# Refining a nanobody against a cystatin domain-containing protein

The target is a cystatin domain-containing protein from *Dovyalis caffra*; the sequence shown may be one domain of it.

Target sequence: MTVMMVDAVLPGWTPIEDLKDKHVVDIANFAITEYNKEAQAKLELDCVVKGDSLQVKTGALYRLVLAVKEEPDKKYVTGVYESLNNFKTLVYFDPDEVN

Starting nanobody, numbered sequentially from its first residue: EVQLLESGGGLVQAGDSLRLSCAASGRTSSILAMGWFRQAPGKEREFVAAINRYDGDTYYADSVKGRFTISRDNAKNTVYLQMNSLKPEDTAIYYCAARLFSSYSNTLGPSADDYWGQGTQVTVSS

Backbone model:
């Protein structure tokens, strides 16, 4: 009710227009590298299928949907936080569960 | 994957202060923002306050601005709601909520993807 009358909302995620941008690909490869270490996997990036980003005072947040070379029928979803000093943290990396 | 535990509710008199706490556990690194909603009997759950995990930006409902303050301790995965100058109309069950990094909701209102605590009762007598 009163919340719907307030224009103060959480910042919106912005779609990534250039999915082949070098930095976006670097984020995707970082996520795969961290997942491979933790899961003892050998995924290789095929492409970034879609994604969005969110700028915050302390850095940037990325959400990406990834295709990998080893599993052409599967997608993965990943979230990465990158600080202003370019330190990256893998927040999540999971199969994209599609019905 | 995320559990939320509220504490600090109770019965107080108008004009009093009360501090609520909400501790998150589980996959807390996935949390983008935490906040508080409240629900009075016969009413819909309404937004009270929220804080972003990554930059500390805060958001408040107009009805509580200047009286309530949300804060965080990221090391403890805990948020606090300091409620000052309480009024009888603040009487409600207060729910802690967490919005995940992976959620596509962009609003302060409730989302199906949000995680919720069980609530803590705040009663303000006149």
């Amino acid at each position: 009710m009163t919340v719907m009358m307030v224009d103060a909302v959480l910042p919106g995620w912005t779609p990534i227009e250039d999915l082949k941008d070098k930095h976006v690909v670097d984020i995707a490869n970082f996520a795969i590298t961290e997942y491979n270490k933790e899961a003892q996997a050998k995924l290789e990036l095929d492409c970034v299928v879609k994604g969005d980003s969110l700028q915050v005072k302390t850095g940037a947040l990325y959400r990406l949907v990834l295709a990998v070379k080893e599993e052409p029928d599967k997608k993965y979803v990943t979230g990465v936080y990158e600080s202003l000093n370019n330190f990256k943290t893998l927040v999540y990396f999971d199969p994209d569960e599609v019905n | 994957e995320v559990q939320l535990l509220e504490s600090g509710g109770g019965l107080v008199q108008a004009g009093d202060s009360l501090r609520l706490s909400c501790a998150a556990s589980g996959r807390t690194s996935s949390i983008l923002a935490m906040g508080w909603f409240r629900q009075a009997p016969g009413k819909e759950r309404e937004f009270v306050a929220a804080i972003n995990r990554y930059d500390g930006d805060t958001y408040y409902a107009d009805s509580v601005k200047g009286r309530f303050t949300i804060s965080r301790d990221n090391a403890k995965n805990t948020v606090y709601l300091q409620m000052n100058s309480l009024k009888p109309e603040d009487t409600a069950i207060y729910y802690c909520a967490a919005r995940l990094f992976s959620s596509y909701s962009n609003t302060l209102g409730p989302s199906a993807d949000d995680y919720w605590g069980q609530g803590t009762q705040v009663t303000v007598s006149s």

Nothing here is measured: the structures are computed, and the effect of each sequence change is inferred from how favourably a structure prediction model rates the interface.

## Tyrosine 54 to histidine

The tyrosine 54 to histidine mutant is predicted to bind the target far less avidly than the template, the best design so far. The template is therefore unchanged. Tyr54 sits in CDR2, the binder's second variable loop. Its side chain lies against the target's Leu61 and Tyr81, while its backbone hydrogen-bonds to the target's Thr58. With His54, the model no longer settles on a trustworthy arrangement, so there are no new contacts to compare. One plausible inference is that histidine, smaller and more polar, suits the greasy surface of Leu61 less well than tyrosine does.

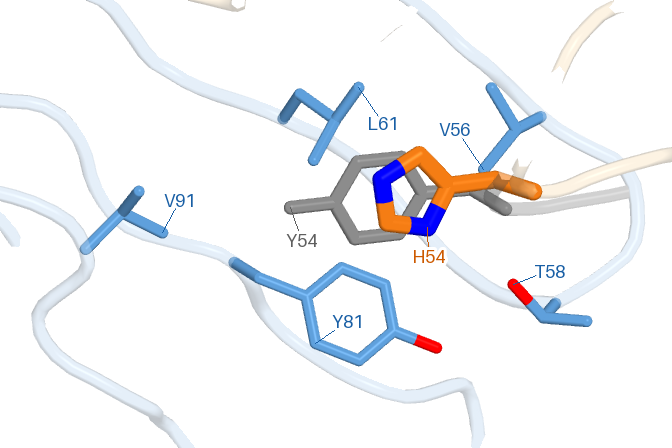
Tyrosine 54 to histidine, with the old side chain in gray, the new one in orange and target residues Thr58, Leu61 and Tyr81 among those in blue. Only one of the repeated predictions is pictured each time, with dashes for its possible hydrogen bonds; only those that persist from model to model count as bonds in the text.

## Serine 30 to isoleucine

It is serine 30 to isoleucine whose consequences for binding are reported here: predicted binding improves. The mutant becomes the new template. Residue 30 belongs to CDR1, the first variable loop, and lies at the edge of the interface. Ser30 makes only light contact with the target's Val91, and Ile30 does much the same. The listed contacts therefore do not account for the gain. Isoleucine does offer more hydrophobic surface beside a hydrophobic valine, which may help, but that remains an inference.

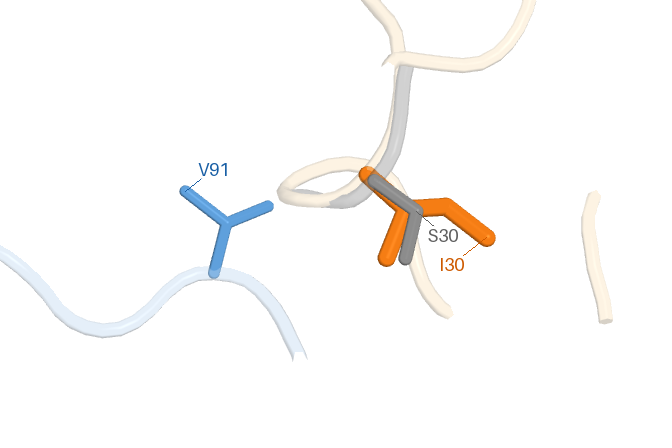
Serine 30 to isoleucine, beside the target's Val91.

## Tyrosine 54 to glutamate, with aspartate 55 to serine

Under the double replacement of tyrosine 54 by glutamate and aspartate 55 by serine, interaction with the target is predicted to be strongly disfavoured. The template stays as it is. In the template, Tyr54 lies against the target's Leu61 and Tyr81, and its backbone bonds to Thr58. Next to it, Asp55 rests on the target's Val56 and Lys57, and its side chain hydrogen-bonds to the backbone of Lys57. The mutant yields no reliable arrangement at either position. Glutamate may be a poor fit because it brings a charge to a spot where an aromatic ring meets hydrophobic surface. Since the two replacements arrive together, the loss cannot be assigned to either.

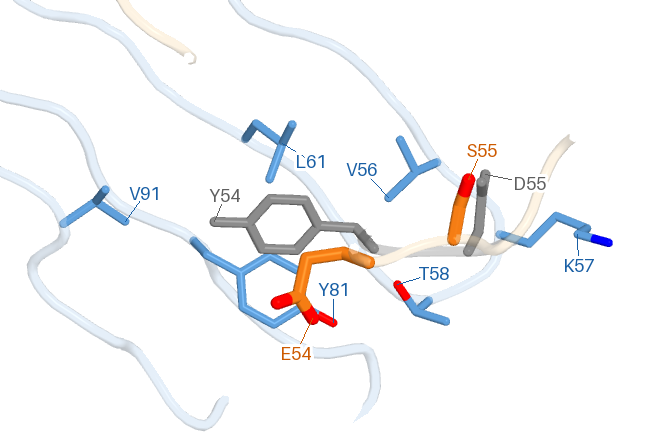
Tyrosine 54 to glutamate and aspartate 55 to serine, laid onto the earlier design's pose, near the target's Val56, Lys57, Thr58, Leu61 and Tyr81.

## Phenylalanine 101 to leucine, with aspartate 114 to tryptophan

The predicted affinity of the variant with phenylalanine 101 to leucine and aspartate 114 to tryptophan, set against the template, comes out far behind. The template is kept. Phe101, in the long CDR3 loop, is surrounded by the target's Trp13, Leu61, Arg63, Gly79, Val91 and Tyr92, and its backbone hydrogen-bonds to Arg63. Leu101 still meets Trp13, Leu61, Val91 and Tyr92 but loses Arg63 altogether, including the backbone bond. Asp114 has no lasting contact with the target, whereas Trp114 lies against the target's Val6.

The whole pose shifts as well. Arg27 of the binder gains a salt bridge with the target's Asp94, and Ile30 reaches Tyr92, while Asp55 leaves Val56. Losing the hold on Arg63 may be part of the problem, though the bulky tryptophan could equally be responsible.

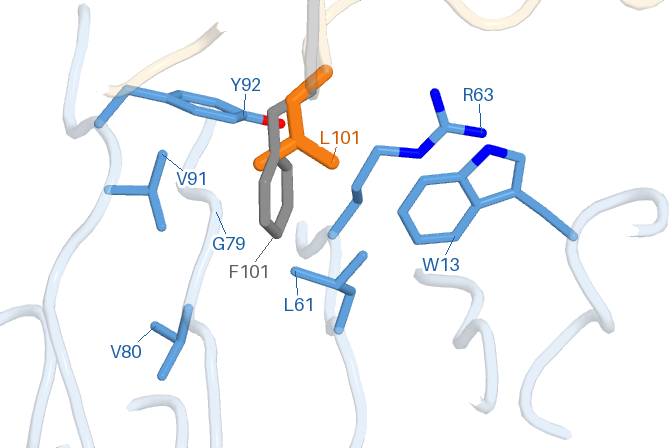
Phenylalanine 101 to leucine, among the target's Trp13, Leu61, Arg63, Val91 and Tyr92.

## Phenylalanine 101 to valine, with serine 102 to glutamine

The mutant with phenylalanine 101 to valine and serine 102 to glutamine is expected to bind the target more avidly than the template, and it takes over as the template. Val101 is smaller than phenylalanine and gives up Leu61 and Gly79. It still rests on the target's Trp13, Arg63, Val91 and Tyr92, and its backbone bond to Arg63 survives. Gln102 lies against Tyr92, just as Ser102 does. Elsewhere, the binder's Arg27 forms a salt bridge with the target's Asp94.

That salt bridge is an unsafe explanation, because it also appears in the much weaker leucine 101 mutant. A cautious inference is that valine is large enough to keep the essential hydrophobic contacts. How the gain divides between the two replacements is unknown.

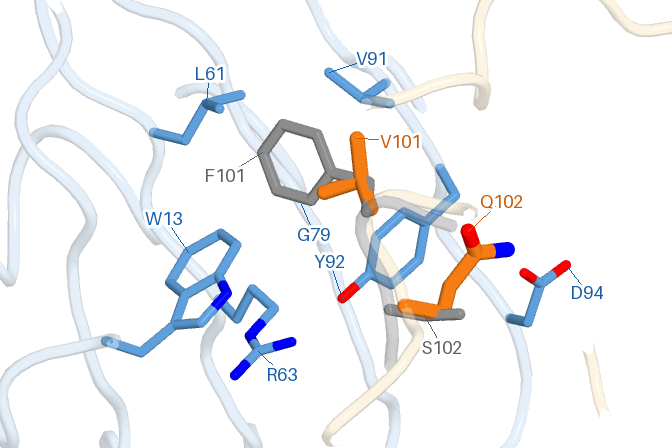
Phenylalanine 101 to valine and serine 102 to glutamine, near the target's Trp13, Arg63, Val91, Tyr92 and Asp94.

## Tyrosine 54 to phenylalanine, with valine 101 to alanine

It is tyrosine 54 to phenylalanine together with valine 101 to alanine whose consequences for binding are reported here: predicted binding worsens greatly. The template does not change. Phe54 differs from tyrosine only by lacking the hydroxyl group, and it preserves every listed contact: Leu61, Tyr81 and the backbone bond to Thr58. Ala101 keeps its backbone bond to Arg63, but its side chain no longer rests on Trp13, Arg63, Val91 or Tyr92. Asp55 picks up a contact with Thr58.

The contacts point towards alanine being too small to fill the space valine occupies. Even so, phenylalanine is not tested alone, so its share of the loss stays open.

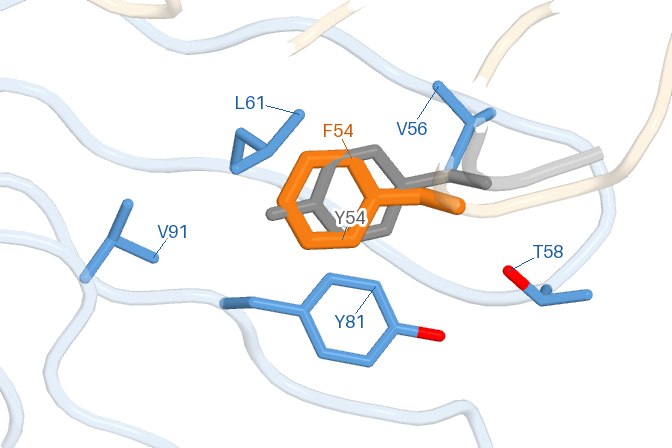
Tyrosine 54 to phenylalanine, near the target's Thr58, Leu61 and Tyr81.

## Aspartate 55 to histidine

Under the aspartate 55 to histidine variant, interaction with the target is predicted to be strongly disfavoured, so the template remains in place. His55 still lies against the target's Val56 and Lys57. What disappears is the hydrogen bond from the side chain of residue 55 to the backbone of Lys57. This is a single replacement, so the penalty belongs to it, and the lost hydrogen bond is the likeliest reason the contacts offer.

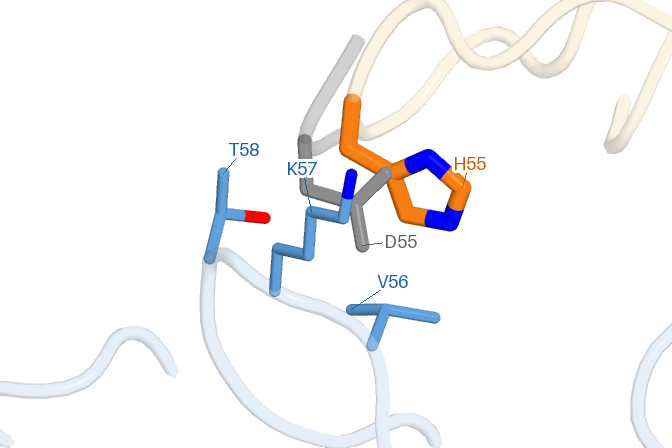
Aspartate 55 to histidine, near the target's Val56, Lys57 and Thr58.

## Serine 103 to tryptophan

The predicted affinity of the serine 103 to tryptophan variant, set against the template, comes out behind. The template is retained. Ser103, in CDR3, contributes through its backbone, which hydrogen-bonds to the target's Arg63. Trp103 loses that bond and instead lays its large side chain against the target's Asp52 and Arg63.

The pose shifts around it. Ile30 reaches Tyr92, Gln102 hydrogen-bonds with Asp94, and Tyr104 moves from Arg63 to Glu97, while Leu108 leaves Leu10. New contacts are plentiful, yet the prediction is worse. Perhaps tryptophan is simply too bulky for a place where a small residue lets the backbone come close.

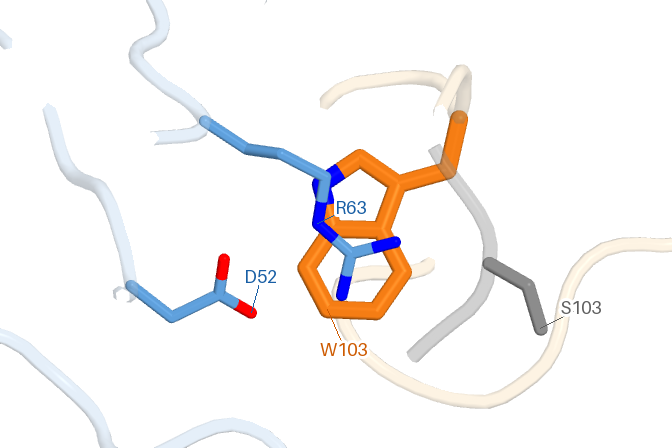
Serine 103 to tryptophan, with the old binder laid onto the new pose, near the target's Asp52 and Arg63.

## Aspartate 55 to glutamate

The aspartate 55 to glutamate mutant is predicted to bind the target less avidly than the template, which is left unchanged. Glutamate has the same negative charge as aspartate and a slightly longer side chain. Glu55 still touches the target's Val56 and Lys57, and still hydrogen-bonds to the backbone of Lys57. The contacts therefore do not explain the loss. The extra length may fit less comfortably, but nothing in the contacts confirms it.

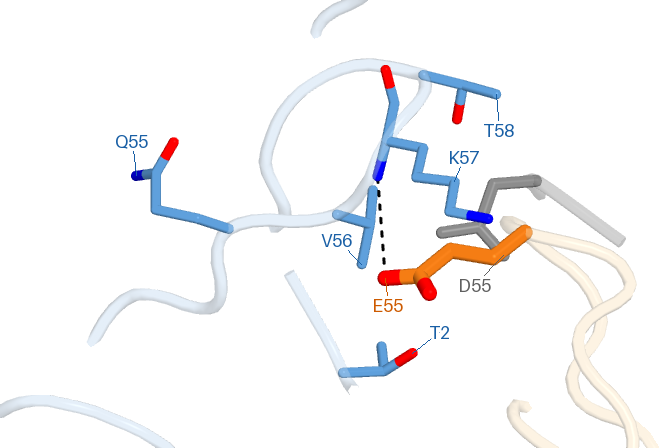
Aspartate 55 to glutamate, near the target's Val56, Lys57 and Thr58.

## Tyrosine 54 to isoleucine, with glutamine 102 to tyrosine

It is tyrosine 54 to isoleucine together with glutamine 102 to tyrosine whose consequences for binding are reported here: predicted binding worsens greatly, and the template stands. Ile54 keeps Tyr81 but loses both Leu61 and the backbone bond to Thr58. Tyr102 looks richly engaged: it lies against Tyr92, hydrogen-bonds with Asp94, and forms a backbone bond to Arg63. Ile30 also gains Tyr92.

Meanwhile, neighbouring Val101 loses its contacts with Trp13, Arg63 and Val91. The new polar contacts probably do not make up for that lost hydrophobic contact. Which replacement does more harm cannot be separated.

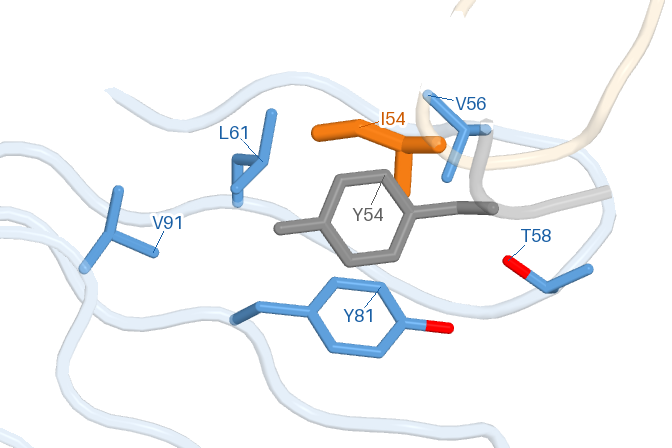
Tyrosine 54 to isoleucine, near the target's Thr58, Leu61 and Tyr81.

## Tyrosine 54 to leucine

Under the tyrosine 54 to leucine variant, interaction with the target is predicted to be disfavoured, and the template carries on. Leu54 still rests on the target's Leu61 and Tyr81, so hydrophobic contact persists. The backbone bond to Thr58 is lost, though Gln102 gains a backbone bond to Arg63. Here the replacement stands alone, and it suggests that greasiness is not sufficient at this position. The missing bond to Thr58 is a reasonable explanation.

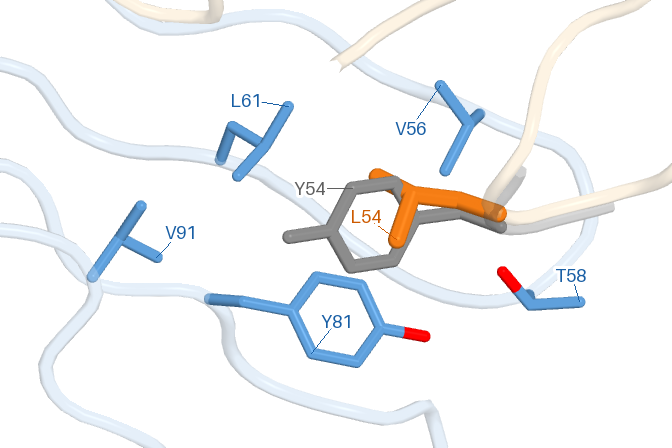
Tyrosine 54 to leucine, near the target's Thr58, Leu61 and Tyr81.

## Aspartate 55 to asparagine, with tyrosine 104 to isoleucine

The predicted affinity of the variant with aspartate 55 to asparagine and tyrosine 104 to isoleucine, set against the template, comes out far behind. The template is kept. Asn55 still meets the target's Lys57, but it loses Val56 and the side-chain hydrogen bond to the backbone of Lys57. Tyr104, in CDR3, lies against the target's Arg63; Ile104 has no lasting contact at all.

Two further hydrophobic contacts vanish, Leu32 with Leu54 and Leu108 with Leu10. The drop is in keeping with contacts lost at both sites, and the pair cannot be untangled.

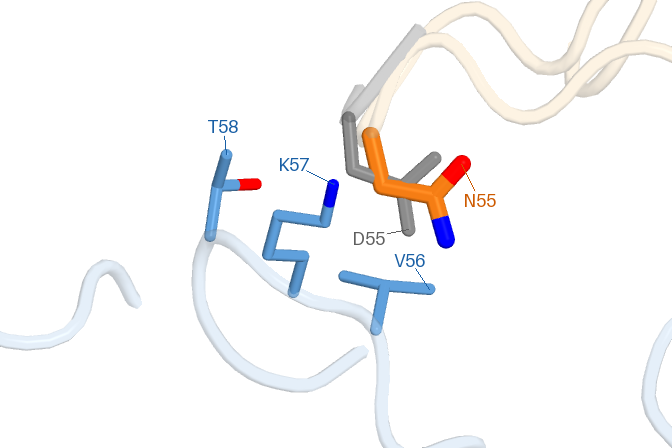
Aspartate 55 to asparagine, near the target's Val56, Lys57 and Thr58.

## Arginine 27 to asparagine

The arginine 27 to asparagine mutant is predicted to bind the target about as the template does, so the template is not replaced. Arg27, in CDR1, forms a salt bridge with the target's Asp94. Asn27 has no positive charge and makes no lasting contact. The pose shifts, and the binder's Asp62 comes near the target's Asp7, placing two negative charges close together. Losing a salt bridge without a clear penalty suggests that this one adds little to the predicted binding.

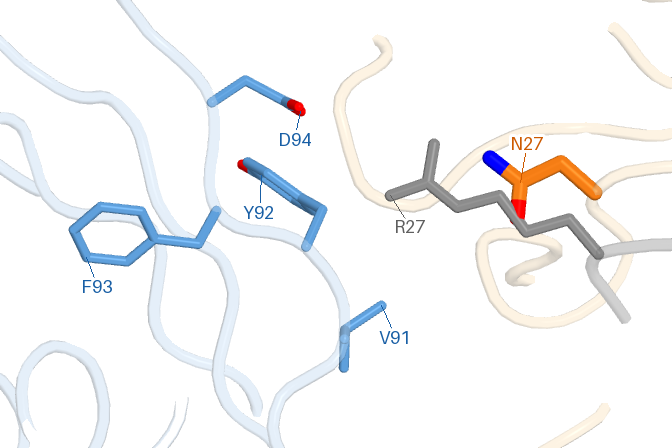
Arginine 27 to asparagine, near the target's Asp94, Tyr92 and Val91.

## Isoleucine 30 to serine, with aspartate 114 to threonine

It is isoleucine 30 to serine together with aspartate 114 to threonine whose consequences for binding are reported here: predicted binding worsens. The template is unaltered. Ile30 touches the target's Val91 and Tyr92 only lightly, and so does Ser30. Neither Asp114 nor Thr114 has a lasting contact with the target. The pose shifts, and Tyr59 of CDR2 loses the target's Leu10.

The direction agrees with the earlier gain from isoleucine at position 30, perhaps because serine offers less hydrophobic surface. The change at 114 leaves that uncertain.

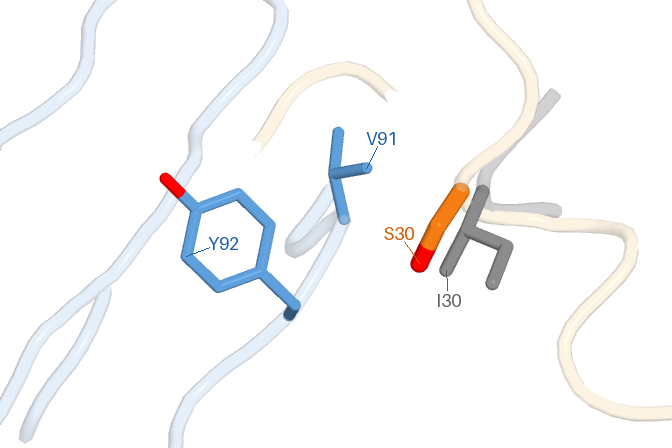
Isoleucine 30 to serine, near the target's Val91 and Tyr92.

## Tyrosine 54 to asparagine

Under the tyrosine 54 to asparagine variant, interaction with the target is predicted to be strongly disfavoured, and the template persists. Asn54 loses Leu61, Tyr81 and the backbone bond to Thr58, finding only the target's Val56 in exchange. The pose shifts, and neighbouring Asp55 loses its hydrogen bond to the backbone of Lys57. Asparagine is small, polar and not aromatic, so it is probably a poor substitute for a ring resting on Leu61 and Tyr81.

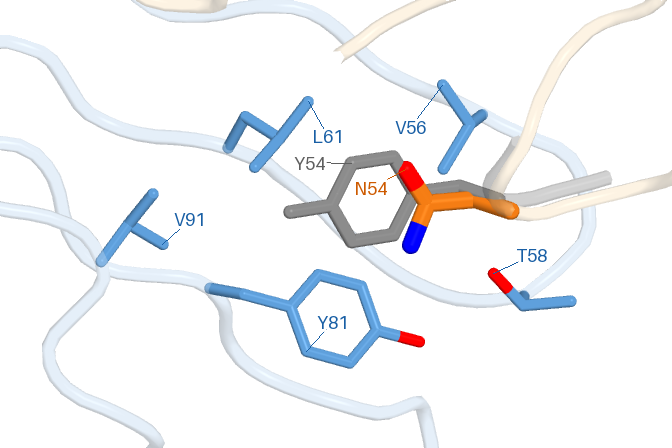
Tyrosine 54 to asparagine, near the target's Val56, Thr58, Leu61 and Tyr81.

## Leucine 32 to valine, with glycine 109 to arginine

The predicted affinity of the variant with leucine 32 to valine and glycine 109 to arginine, set against the template, comes out far behind. The template holds its place. Leu32, in CDR1, lies against the target's Leu54. Val32 loses that contact and only brushes Leu61. Gly109, in CDR3, grazes the target's Met5, while Arg109 makes no lasting contact.

Val101 exchanges Arg63 for Leu61, and Leu108 leaves Leu10. Valine may be too short to maintain the contact with Leu54, but the large, charged arginine could also be to blame.

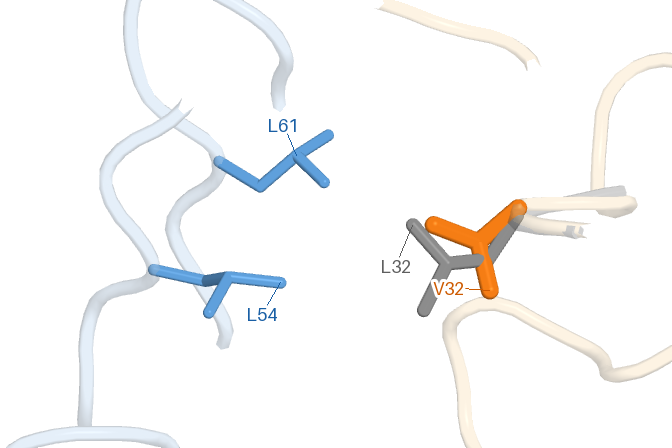
Leucine 32 to valine, near the target's Leu54 and Leu61.

## Leucine 100 to serine

The leucine 100 to serine mutant is predicted to bind the target more avidly than the template, and it becomes the new template. Residue 100 is in CDR3, just before Val101, and neither Leu100 nor Ser100 has a lasting contact with the target. The one listed difference is next door but one: Gln102 gains a hydrogen bond with the target's Asp94. That may contribute, but the same bond appears in the weaker tryptophan 103 mutant, so it is not a full explanation.

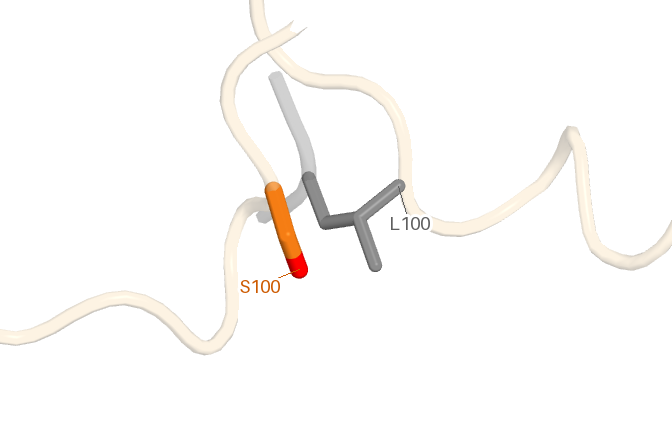
Leucine 100 to serine, where no target residue is close enough to be drawn.

## The best design

The last template is the overall best, and its predicted binding is far better than that of the starting nanobody. It carries four replacements: serine 30 to isoleucine, leucine 100 to serine, phenylalanine 101 to valine and serine 102 to glutamine.

Final nanobody: EVQLLESGGGLVQAGDSLRLSCAASGRTSIILAMGWFRQAPGKEREFVAAINRYDGDTYYADSVKGRFTISRDNAKNTVYLQMNSLKPEDTAIYYCAARSVQSYSNTLGPSADDYWGQGTQVTVSS

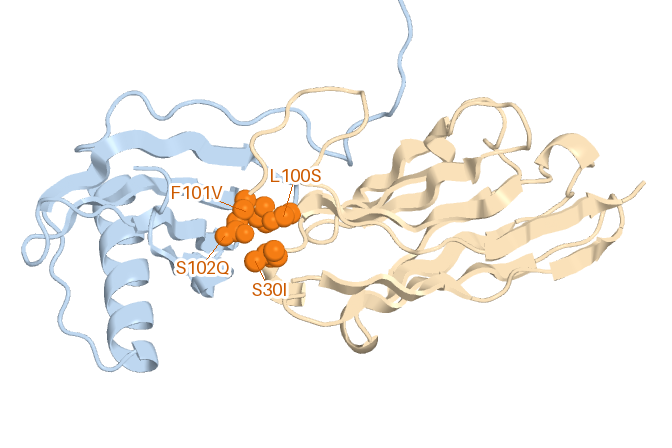
The whole final complex, with the target in pale blue, the binder in pale orange and the side chains that differ from the start as orange spheres.

## What this target wants from a binder

The predictions favor a tyrosine at binder position 54, set against the target's Leu61 and Tyr81 with its backbone bonded to Thr58. Histidine, leucine and asparagine each fare worse there alone; glutamate, phenylalanine and isoleucine fail only in company, so their verdicts are less certain. At 55 they favor aspartate, beside Val56 and Lys57. Histidine and even glutamate are worse alone, while serine and asparagine appear only in losing pairs.

In CDR3, position 101 seems to want a side chain that fills the space by Trp13, Val91 and Tyr92 while its backbone holds Arg63. Valine does this in the best design, and alanine looks too small, though it is tested only in a pair. Glutamine at 102 can reach both Tyr92 and Asp94. Position 103 favors a small serine over tryptophan, and 100 favors serine over leucine even without touching the target.

Around this core, isoleucine at 30 is favored, and leucine at 32 and tyrosine at 104 are probably worth keeping, though each of those two is challenged only within a pair. Asp57, which forms a salt bridge with the target's Lys57, and Phe47, which rests on Val6, are part of the final interface but untested. Arginine 27 appears dispensable.

The broader lesson is to avoid judging a replacement by its new contacts alone. Tryptophan at 103 and tyrosine at 102 both gain contacts in mutants that are predicted to be weaker. What the predictions favor is protecting the contacts already made by 54, 55 and 101, and looking for gains around them.